User: The target is a bacterial DUF3467 domain-containing protein, perhaps only one domain of it, and the binder is a nanobody. Residue numbers simply count along each chain, so they don't follow an antibody numbering scheme.

Target sequence: MTEDSPKRQNAEFPEGRYVNYFKIGYNEFEFILDFGQFYPDENQEAVFHTRIITCPFYSEALLKTLSDSVTRYKKMFSR

Starting nanobody: QVQLVESGGGSVQAGGSLRLSCAASGKTSSLNYYGWFRQAPGKEREGVAALSRSSGSTYYADSVKGRFTVSLDNAKNTVYLQMNSLKPEDTALYYCAASGKYLWADPWGWAFDYWGQGTQVTVSA

A model of the two together, with the target as the first chain:
Amino acid sequence: MTEDSPKRQNAEFPEGRYVNYFKIGYNEFEFILDFGQFYPDENQEAVFHTRIITCPFYSEALLKTLSDSVTRYKKMFSR
Amino acid sequence: QVQLVESGGGSVQAGGSLRLSCAASGKTSSLNYYGWFRQAPGKEREGVAALSRSSGSTYYADSVKGRFTVSLDNAKNTVYLQMNSLKPEDTALYYCAASGKYLWADPWGWAFDYWGQGTQVTVSA
Repeated sequence: MTEDSPKRQNAEFPEGRYVNYFKIGYNEFEFILDFGQFYPDENQEAVFHTRIITCPFYSEALLKTLSDSVTRYKKMFSR
Repeated sequence: QVQLVESGGGSVQAGGSLRLSCAASGKTSSLNYYGWFRQAPGKEREGVAALSRSSGSTYYADSVKGRFTVSLDNAKNTVYLQMNSLKPEDTALYYCAASGKYLWADPWGWAFDYWGQGTQVTVSA
């Protein structure tokens, strides 16, 4: 029994947004992923530019996929 | 918009008890998540206990489970931390924190919306 992968259509994406800071919010029903830029000046403030809202199930899937990808990255590039 | 004020800290012998209070004022109707944190000298701030007002769910760090109890008095907008069987390693500055709809964290730790100034707990051997 294999679950079919979703069809992926290449959409035109805007330019990507660089991030070097994030915060994660959650409650019983949903996760919030806020991404932005940290500016190491006197204020040391973070400025957020992107908010993603998803559910706990997809947050777990994201966690696993990212963890596996970082593991493979480290092996491939000897990090 | 929300102010948190801790009280109830002090000095106590090992094995003793203390009850910390955190009075919330301002636009408190939006608050749902409350947390207690502590920071010992030279250490990073760590979560101790948390509570959801809407569900009544609680969380405790392993190091305090069974000894500490968090509770909320909705009528007084006050969250409590009952600390029993205190140990010298519980010595720290204890902070109250609160958030509205979400529990927040970032790479440096918990990022709650509101924080108190802290109350000192000192446990002597």

How does the starting design sit on the target?

Reply: Almost entirely through CDR3, the nanobody's longest loop. Binder residues L103 and A105 pair backbone to backbone with target Y26 and I24, and K101 adds a backbone hydrogen bond to target N27. Around them, binder Y102 lies against target G25, Y26, N27, E30 and I32 and hydrogen-bonds to E30, while W104 covers K23, I24, G25 and I32. Further along, D106 and W108 meet target Y21, and P107 meets F22. All of this, structures and binding effects alike, comes from computer models, and nothing here has been measured in a laboratory.

User: Start with CDR1, then. What about Y33D?

Reply: Y33 makes only slight contact with target Y26, N27 and E28. With aspartate there, predicted affinity falls, and the working design stays as it is. The model no longer places residue 33 with confidence. A likely reason is that the aromatic ring is gone and a negative charge now sits near the target's own E28.

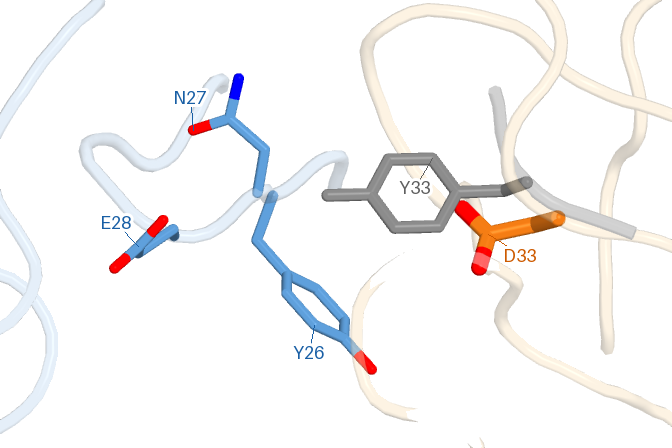
Close-up of Y33D in the binder, old side chain gray and new one orange, with target residues Y26, N27 and E28 in blue. The close-ups each come from a single predicted structure, whose polar contacts are dashed; some don't hold up in repeat predictions, and the text doesn't count them.

User: The next round makes three replacements together, Y33H/P107Q/W110K. What do those positions do?

Reply: Y33 has its light contact with the target's Y26, N27 and E28, P107 rests on target F22, and W110, late in CDR3, just reaches target Y26. Predicted binding is reduced, so none of the three is kept. Q107 does gain contact with target Y21 and a hydrogen bond to the backbone of F22, but H33 and K110 hold nothing steadily, and K101 loses its backbone hydrogen bond to N27. Perhaps the new polar contact doesn't repay the lost aromatic ones, though the round can't say which replacement matters most.

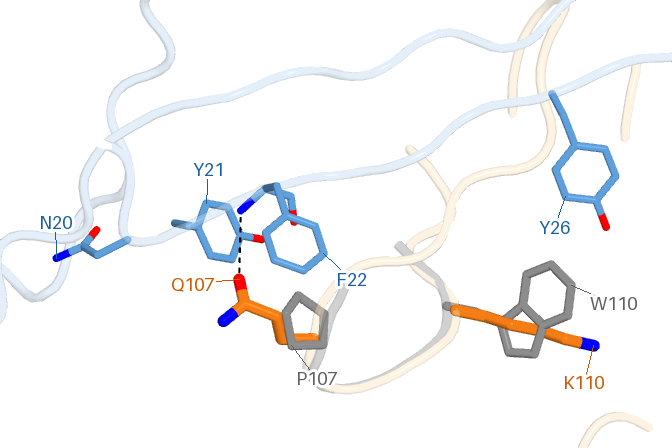
Close-up of P107Q/W110K in the binder, with target residues N20, Y21, F22 and Y26.

User: What about Y102N, on its own?

Reply: Y102 is one of the busiest binder residues, touching target G25, Y26, N27, E30 and I32 and hydrogen-bonding to E30. The replacement is predicted to weaken binding by a large margin, and the working design is unchanged. N102 has no reliable position in the model. Asparagine is polar but small and has no ring, so it probably can't cover the surface that tyrosine covers.

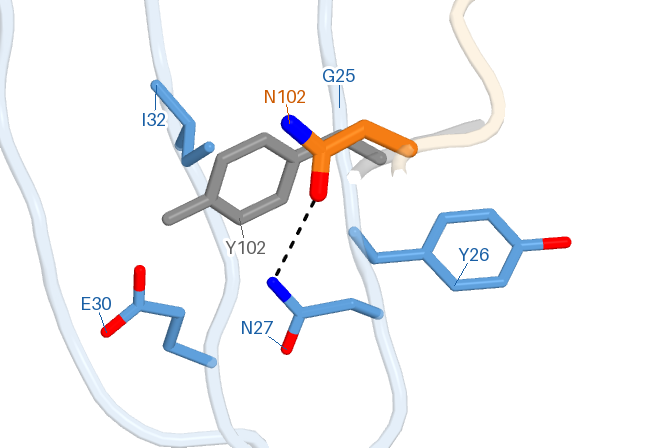
Close-up of Y102N in the binder, with target residues G25, Y26, N27, E30 and I32.

User: And D106V?

Reply: D106 hydrogen-bonds to target Y21 and also lies against Y21 and K23. Predicted affinity decreases with valine, and D106 stays. The model can't settle where V106 goes. Valine's side chain has neither a charge to suit the target's lysine nor any hydrogen-bonding group, which may be the cost.

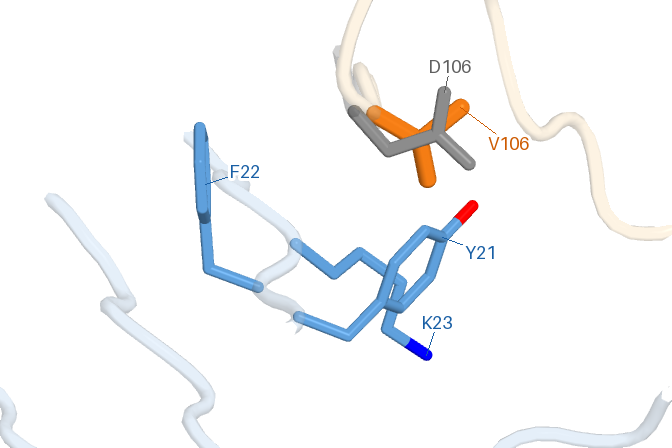
Close-up of D106V in the binder, with target residues Y21, F22 and K23.

User: Back to position 33. Aspartate added a charge there, so what about a greasy residue, Y33L?

Reply: The tyrosine being replaced is still the one with slight contacts to target Y26, N27 and E28. Here predicted binding is reduced by a wide margin, and Y33 remains. L33 isn't placed with confidence either. Leucine is hydrophobic but not aromatic, so the ring may be what counts, although contacts this slight don't explain so large a drop.

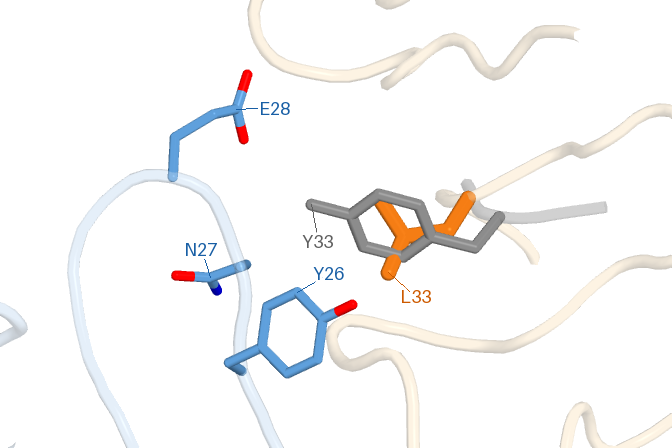
Close-up of Y33L in the binder, with target residues Y26, N27 and E28.

User: Now the far end of the loop. What does W108R do?

Reply: W108 lies against target Y21 and makes no other listed contact. Predicted affinity rises with arginine, and W108R becomes part of the working design. R108 gives up the contact with Y21 and hydrogen-bonds to target Q44 instead. A long, charged side chain probably suits a polar partner like glutamine better than a bulky indole does.

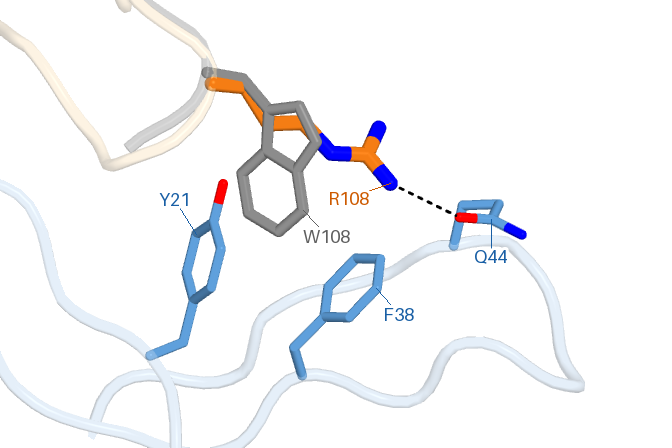
Close-up of W108R in the binder, with target residues Y21, F38 and Q44.

User: With R108 in place, what about Y33I/L103R/R108P?

Reply: In the working design Y33 now rests on target N27, L103 pairs with target Y26 through its backbone and covers it with its side chain, and R108 holds Q44. The combination is predicted to weaken binding greatly, and all three replacements are dropped. None of the new residues has a trustworthy position. Putting a charged arginine where a hydrophobic leucine met an aromatic ring is one plausible cost, and losing R108's hydrogen bond is another, but the round doesn't separate them.

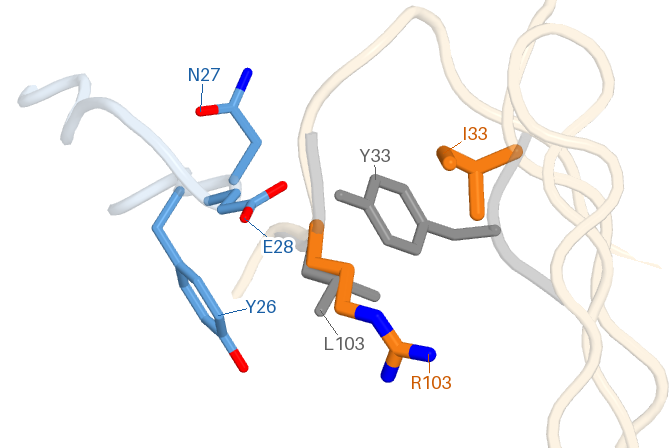
Close-up of Y33I/L103R in the binder, with target residues Y26, N27 and E28.

User: What about Y102V/D106E?

Reply: Y102 still spans target G25, Y26, N27, E30 and I32 with its hydrogen bond to E30, and D106 still touches and hydrogen-bonds to Y21. Predicted affinity falls a long way, so the working design stands. Neither new residue is modelled with confidence. Valine is much smaller than tyrosine and has no hydroxyl, which may account for part of the loss. Whether the longer acid at 106 hurts can't be told from this pair.

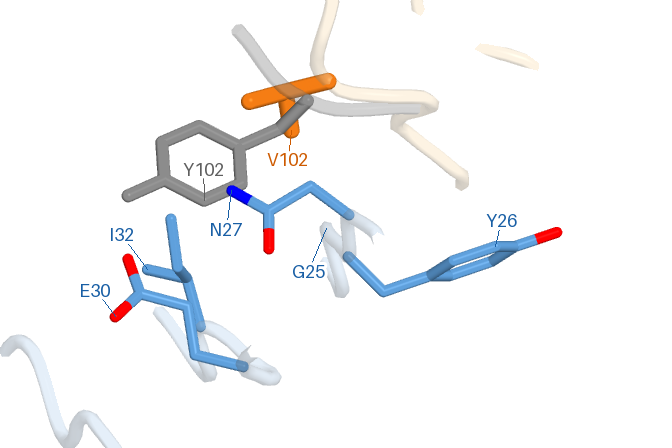
Close-up of Y102V in the binder, with target residues G25, Y26, N27, E30 and I32.

User: P107S/R108G trims two neighbours. How does that go?

Reply: P107 touches target Y21 and F22, and R108 hydrogen-bonds to Q44. Predicted binding is reduced, and both original residues stay. S107 keeps only F22, while G108 has no steady contact at all. Glycine has no side chain with which to reach Q44, and serine offers less hydrophobic surface than proline, so both changes could contribute.

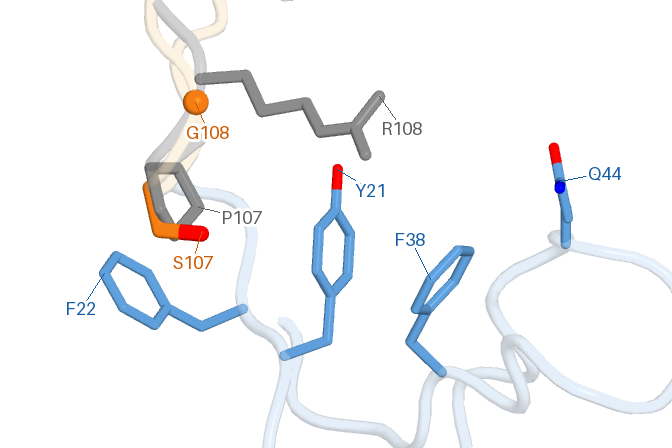
Close-up of P107S/R108G in the binder, with target residues Y21, F22, F38 and Q44.

User: And Y102G/A105L?

Reply: Y102 has the broad contact already described, and A105 pairs with target I24 through its backbone. The pair is predicted to weaken binding by a large margin and isn't carried forward. Both residues lose any dependable placement. Removing the whole tyrosine side chain is an obvious candidate for the loss, but leucine at 105 was never tried apart from it.

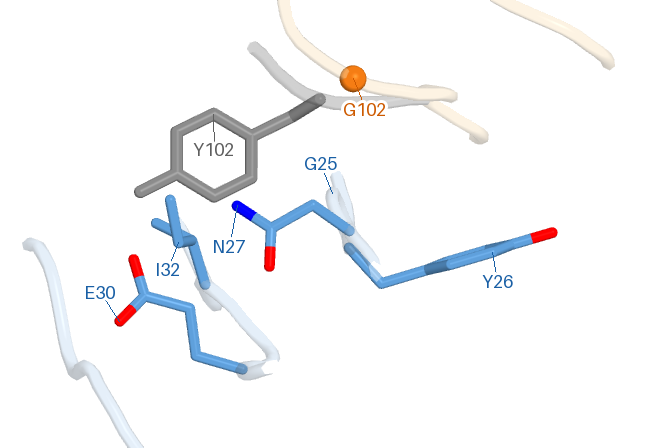
Close-up of Y102G in the binder, with target residues G25, Y26, N27, E30 and I32.

User: Y33M/Y102F/L103R keeps a ring at 102. Is that enough?

Reply: Of the three residues replaced, Y33 touches target N27, Y102 covers its five target residues and hydrogen-bonds to E30, and L103 sits on Y26. Predicted affinity decreases sharply, and the working design doesn't change. All three new residues are poorly defined in the model. Phenylalanine lacks the hydroxyl that could bond to E30, and arginine again puts a charge against Y26, so F102 can't be judged alone.

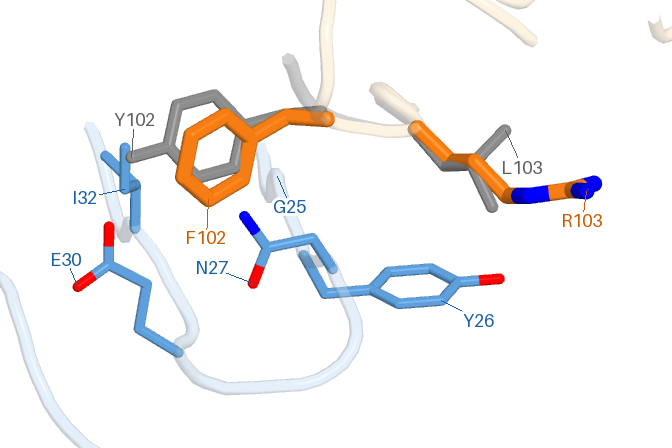
Close-up of Y102F/L103R in the binder, with target residues G25, Y26, N27, E30 and I32.

User: What about adding charge through the middle of the loop, with Y102D/W104R/D106E?

Reply: Y102 faces target E30 among others, W104 covers target K23, I24, G25 and I32, and D106 bonds to Y21. Predicted binding is much reduced, and none of the replacements is kept. The model has no firm placement for any of them. D102 would bring a negative charge near E30, and R104 a positive one near K23, so like charges may repel at both places, on top of the two lost rings.

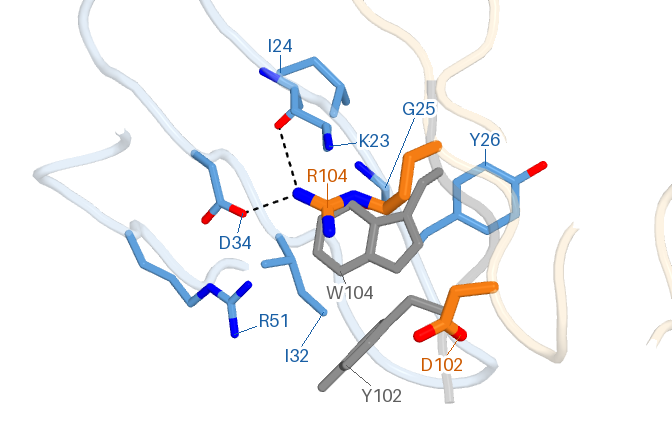
Close-up of Y102D/W104R in the binder, with target residues K23, I24, G25, Y26, I32, D34 and R51.

User: Then L103Y/A105Y/D106G, which adds two rings and removes an acid?

Reply: L103 and A105 both pair with the target's strand through their backbones, at Y26 and I24, and L103 also covers Y26. D106 bonds to Y21. The set is predicted to weaken binding heavily, and the working design holds. Again, none of the three new residues is placed reliably. Two bulky tyrosines may crowd the loop, and glycine takes away D106's side chain, but the shares of blame are unknown.

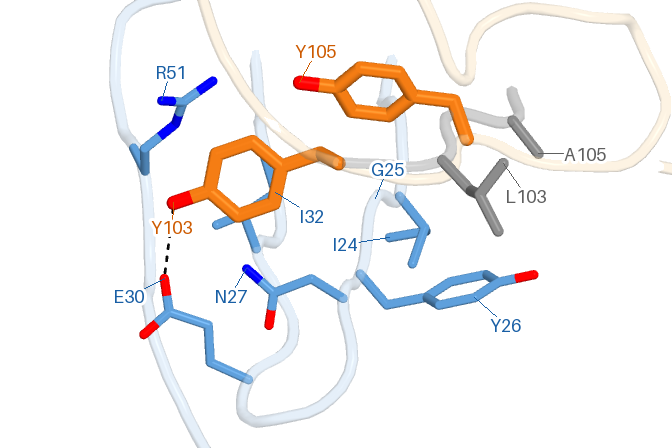
Close-up of L103Y/A105Y in the binder, with target residues I24, G25, Y26, N27, E30, I32 and R51.

User: Y33F/S57G/A105E touches three separate places. What happens?

Reply: Y33 rests on target N27, S57 in CDR2 has no steady target contact, and A105 has only its backbone pairing with I24. Predicted affinity increases, and all three replacements join the working design. F33 keeps the contact with N27, and G57 still touches nothing. E105 keeps the backbone pairing while adding a hydrogen bond to target Y26 and contact with it, and R108 now bonds to Y21. The longer, polar side chain at 105 is the likeliest contributor, though the three were never separated.

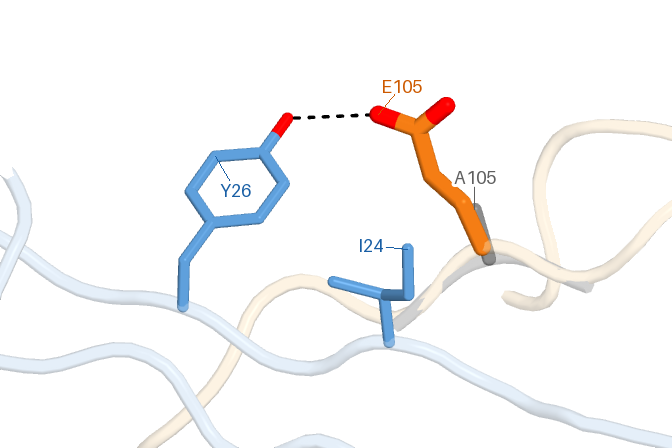
Close-up of A105E in the binder, with target residues I24 and Y26.

User: Does Y102Q/P107L improve on that?

Reply: Y102 touches target G25, Y26, N27, E30 and I32 and bonds to E30, and P107 touches Y21 and F22. Predicted binding is reduced, so Y102 and P107 stay. Q102 keeps G25, Y26 and I32 but loses N27 and E30. L107 keeps only F22, and R108 loses its bond to Y21, while W104 gains contact with D34. Glutamine is polar but has no ring, which may be why it covers less.

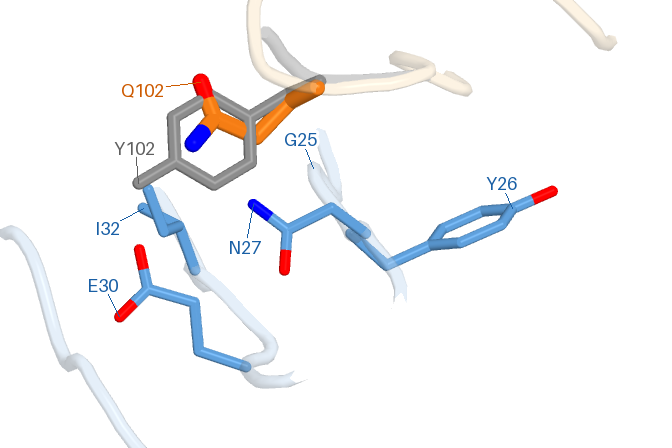
Close-up of Y102Q in the binder, with target residues G25, Y26, N27, E30 and I32.

User: What about W104V/R108W, which brings back the original tryptophan at 108?

Reply: W104 covers target K23, I24, G25 and I32, and R108 bonds to Y21. The pair is predicted to weaken binding by a wide margin, and neither replacement is carried on. V104 touches only K23. W108 lies against Y21 again, but E105 loses its contact with Y26 and P107 its contact with Y21. Valine is probably too small to cover what tryptophan covered, and the return of W108 may add to the loss.

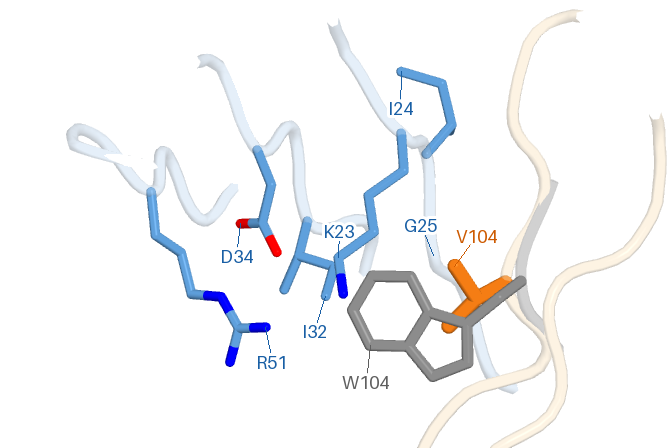
Close-up of W104V in the binder, with target residues K23, I24, G25, I32, D34 and R51.

User: And S99G/L103F?

Reply: S99, early in CDR3, has no steady target contact, and L103 pairs with target Y26 through its backbone and covers it with its side chain. Predicted affinity rises, and both replacements enter the working design. F103 keeps both of L103's contacts, and W104 gains D34. Yet K101 loses its bond to N27 and D106 its bond to Y21, so the contacts alone don't explain the gain. An aromatic ring against Y26 may help, but S99G could matter too.

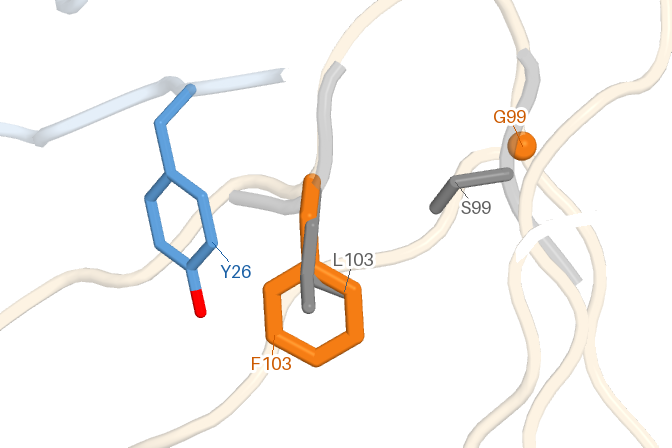
Close-up of S99G/L103F in the binder, with target residue Y26.

User: What does Y102T do in this new background?

Reply: Y102 still has its five target neighbours and its bond to E30. Predicted affinity falls, and Y102 stays. T102 touches only G25 and Y26, F33 lets go of N27, and E105 loses its hydrogen bond to Y26. Threonine has a hydroxyl but little bulk, so size and the ring seem to matter here as well.

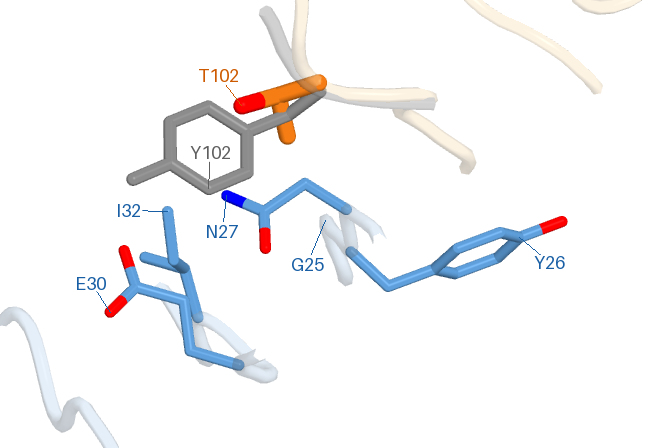
Close-up of Y102T in the binder, with target residues G25, Y26, N27, E30 and I32.

User: Which design comes out best overall?

Reply: The one carrying Y33F, S57G, S99G, L103F, A105E and W108R. Its predicted affinity is far above that of the starting design, though the modelled interface is only moderately confident.

Best design: QVQLVESGGGSVQAGGSLRLSCAASGKTSSLNFYGWFRQAPGKEREGVAALSRSSGGTYYADSVKGRFTVSLDNAKNTVYLQMNSLKPEDTALYYCAAGGKYFWEDPRGWAFDYWGQGTQVTVSA

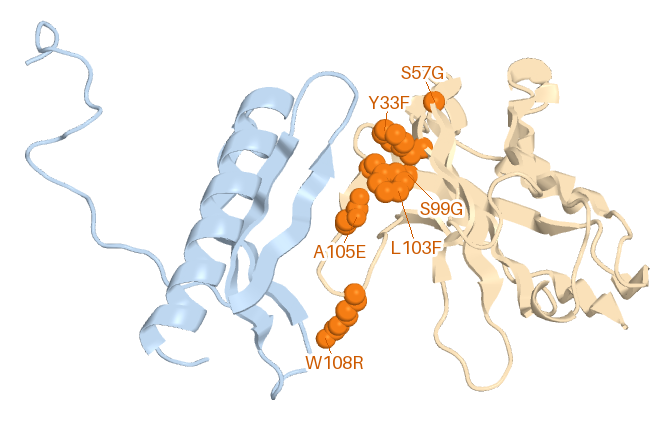
The whole complex, target in pale blue and nanobody in pale orange, with the side chains that differ from the start shown as orange spheres.

User: So what does this target want from a binder?

Reply: The predictions favor a CDR3 loop that pairs with the target strand around I24 and Y26 and covers it with large aromatic side chains. Position 102 is the clearest case. Tyrosine spans G25 to I32 and bonds to E30, and every substitute tried there scores worse in the predictions. Asparagine and threonine show this on their own; the others, phenylalanine included, came with other changes. Position 104 favors tryptophan, since arginine and valine both appear in much weaker combinations.

At 103, a hydrophobic side chain against target Y26 looks best. Phenylalanine arrives in an improved design, while arginine and tyrosine appear only in losing sets. At 105, glutamate is favored for its added reach to Y26, with the doubt that it came with two other changes. Leucine and tyrosine there belong to weaker combinations.

Position 106 favors aspartate, near Y21 and K23. Valine alone lowers predicted affinity, and glutamate and glycine fare no better in company. Proline at 107 is worth keeping, because all three sets that replace it lose. At 108, arginine is predicted to beat tryptophan in a direct swap, though its partner shifts between Q44 and Y21 and it has no listed contact in the best design, so the reason is less sure than the result.

In CDR1, position 33 favors tyrosine or phenylalanine beside N27. Aspartate and leucine each weaken predicted binding alone, and histidine, isoleucine and methionine do so in combinations. What the predictions advise against, then, is shrinking the aromatic residues at 102 and 104, placing a negative charge near E28 or E30, and putting arginine against Y26.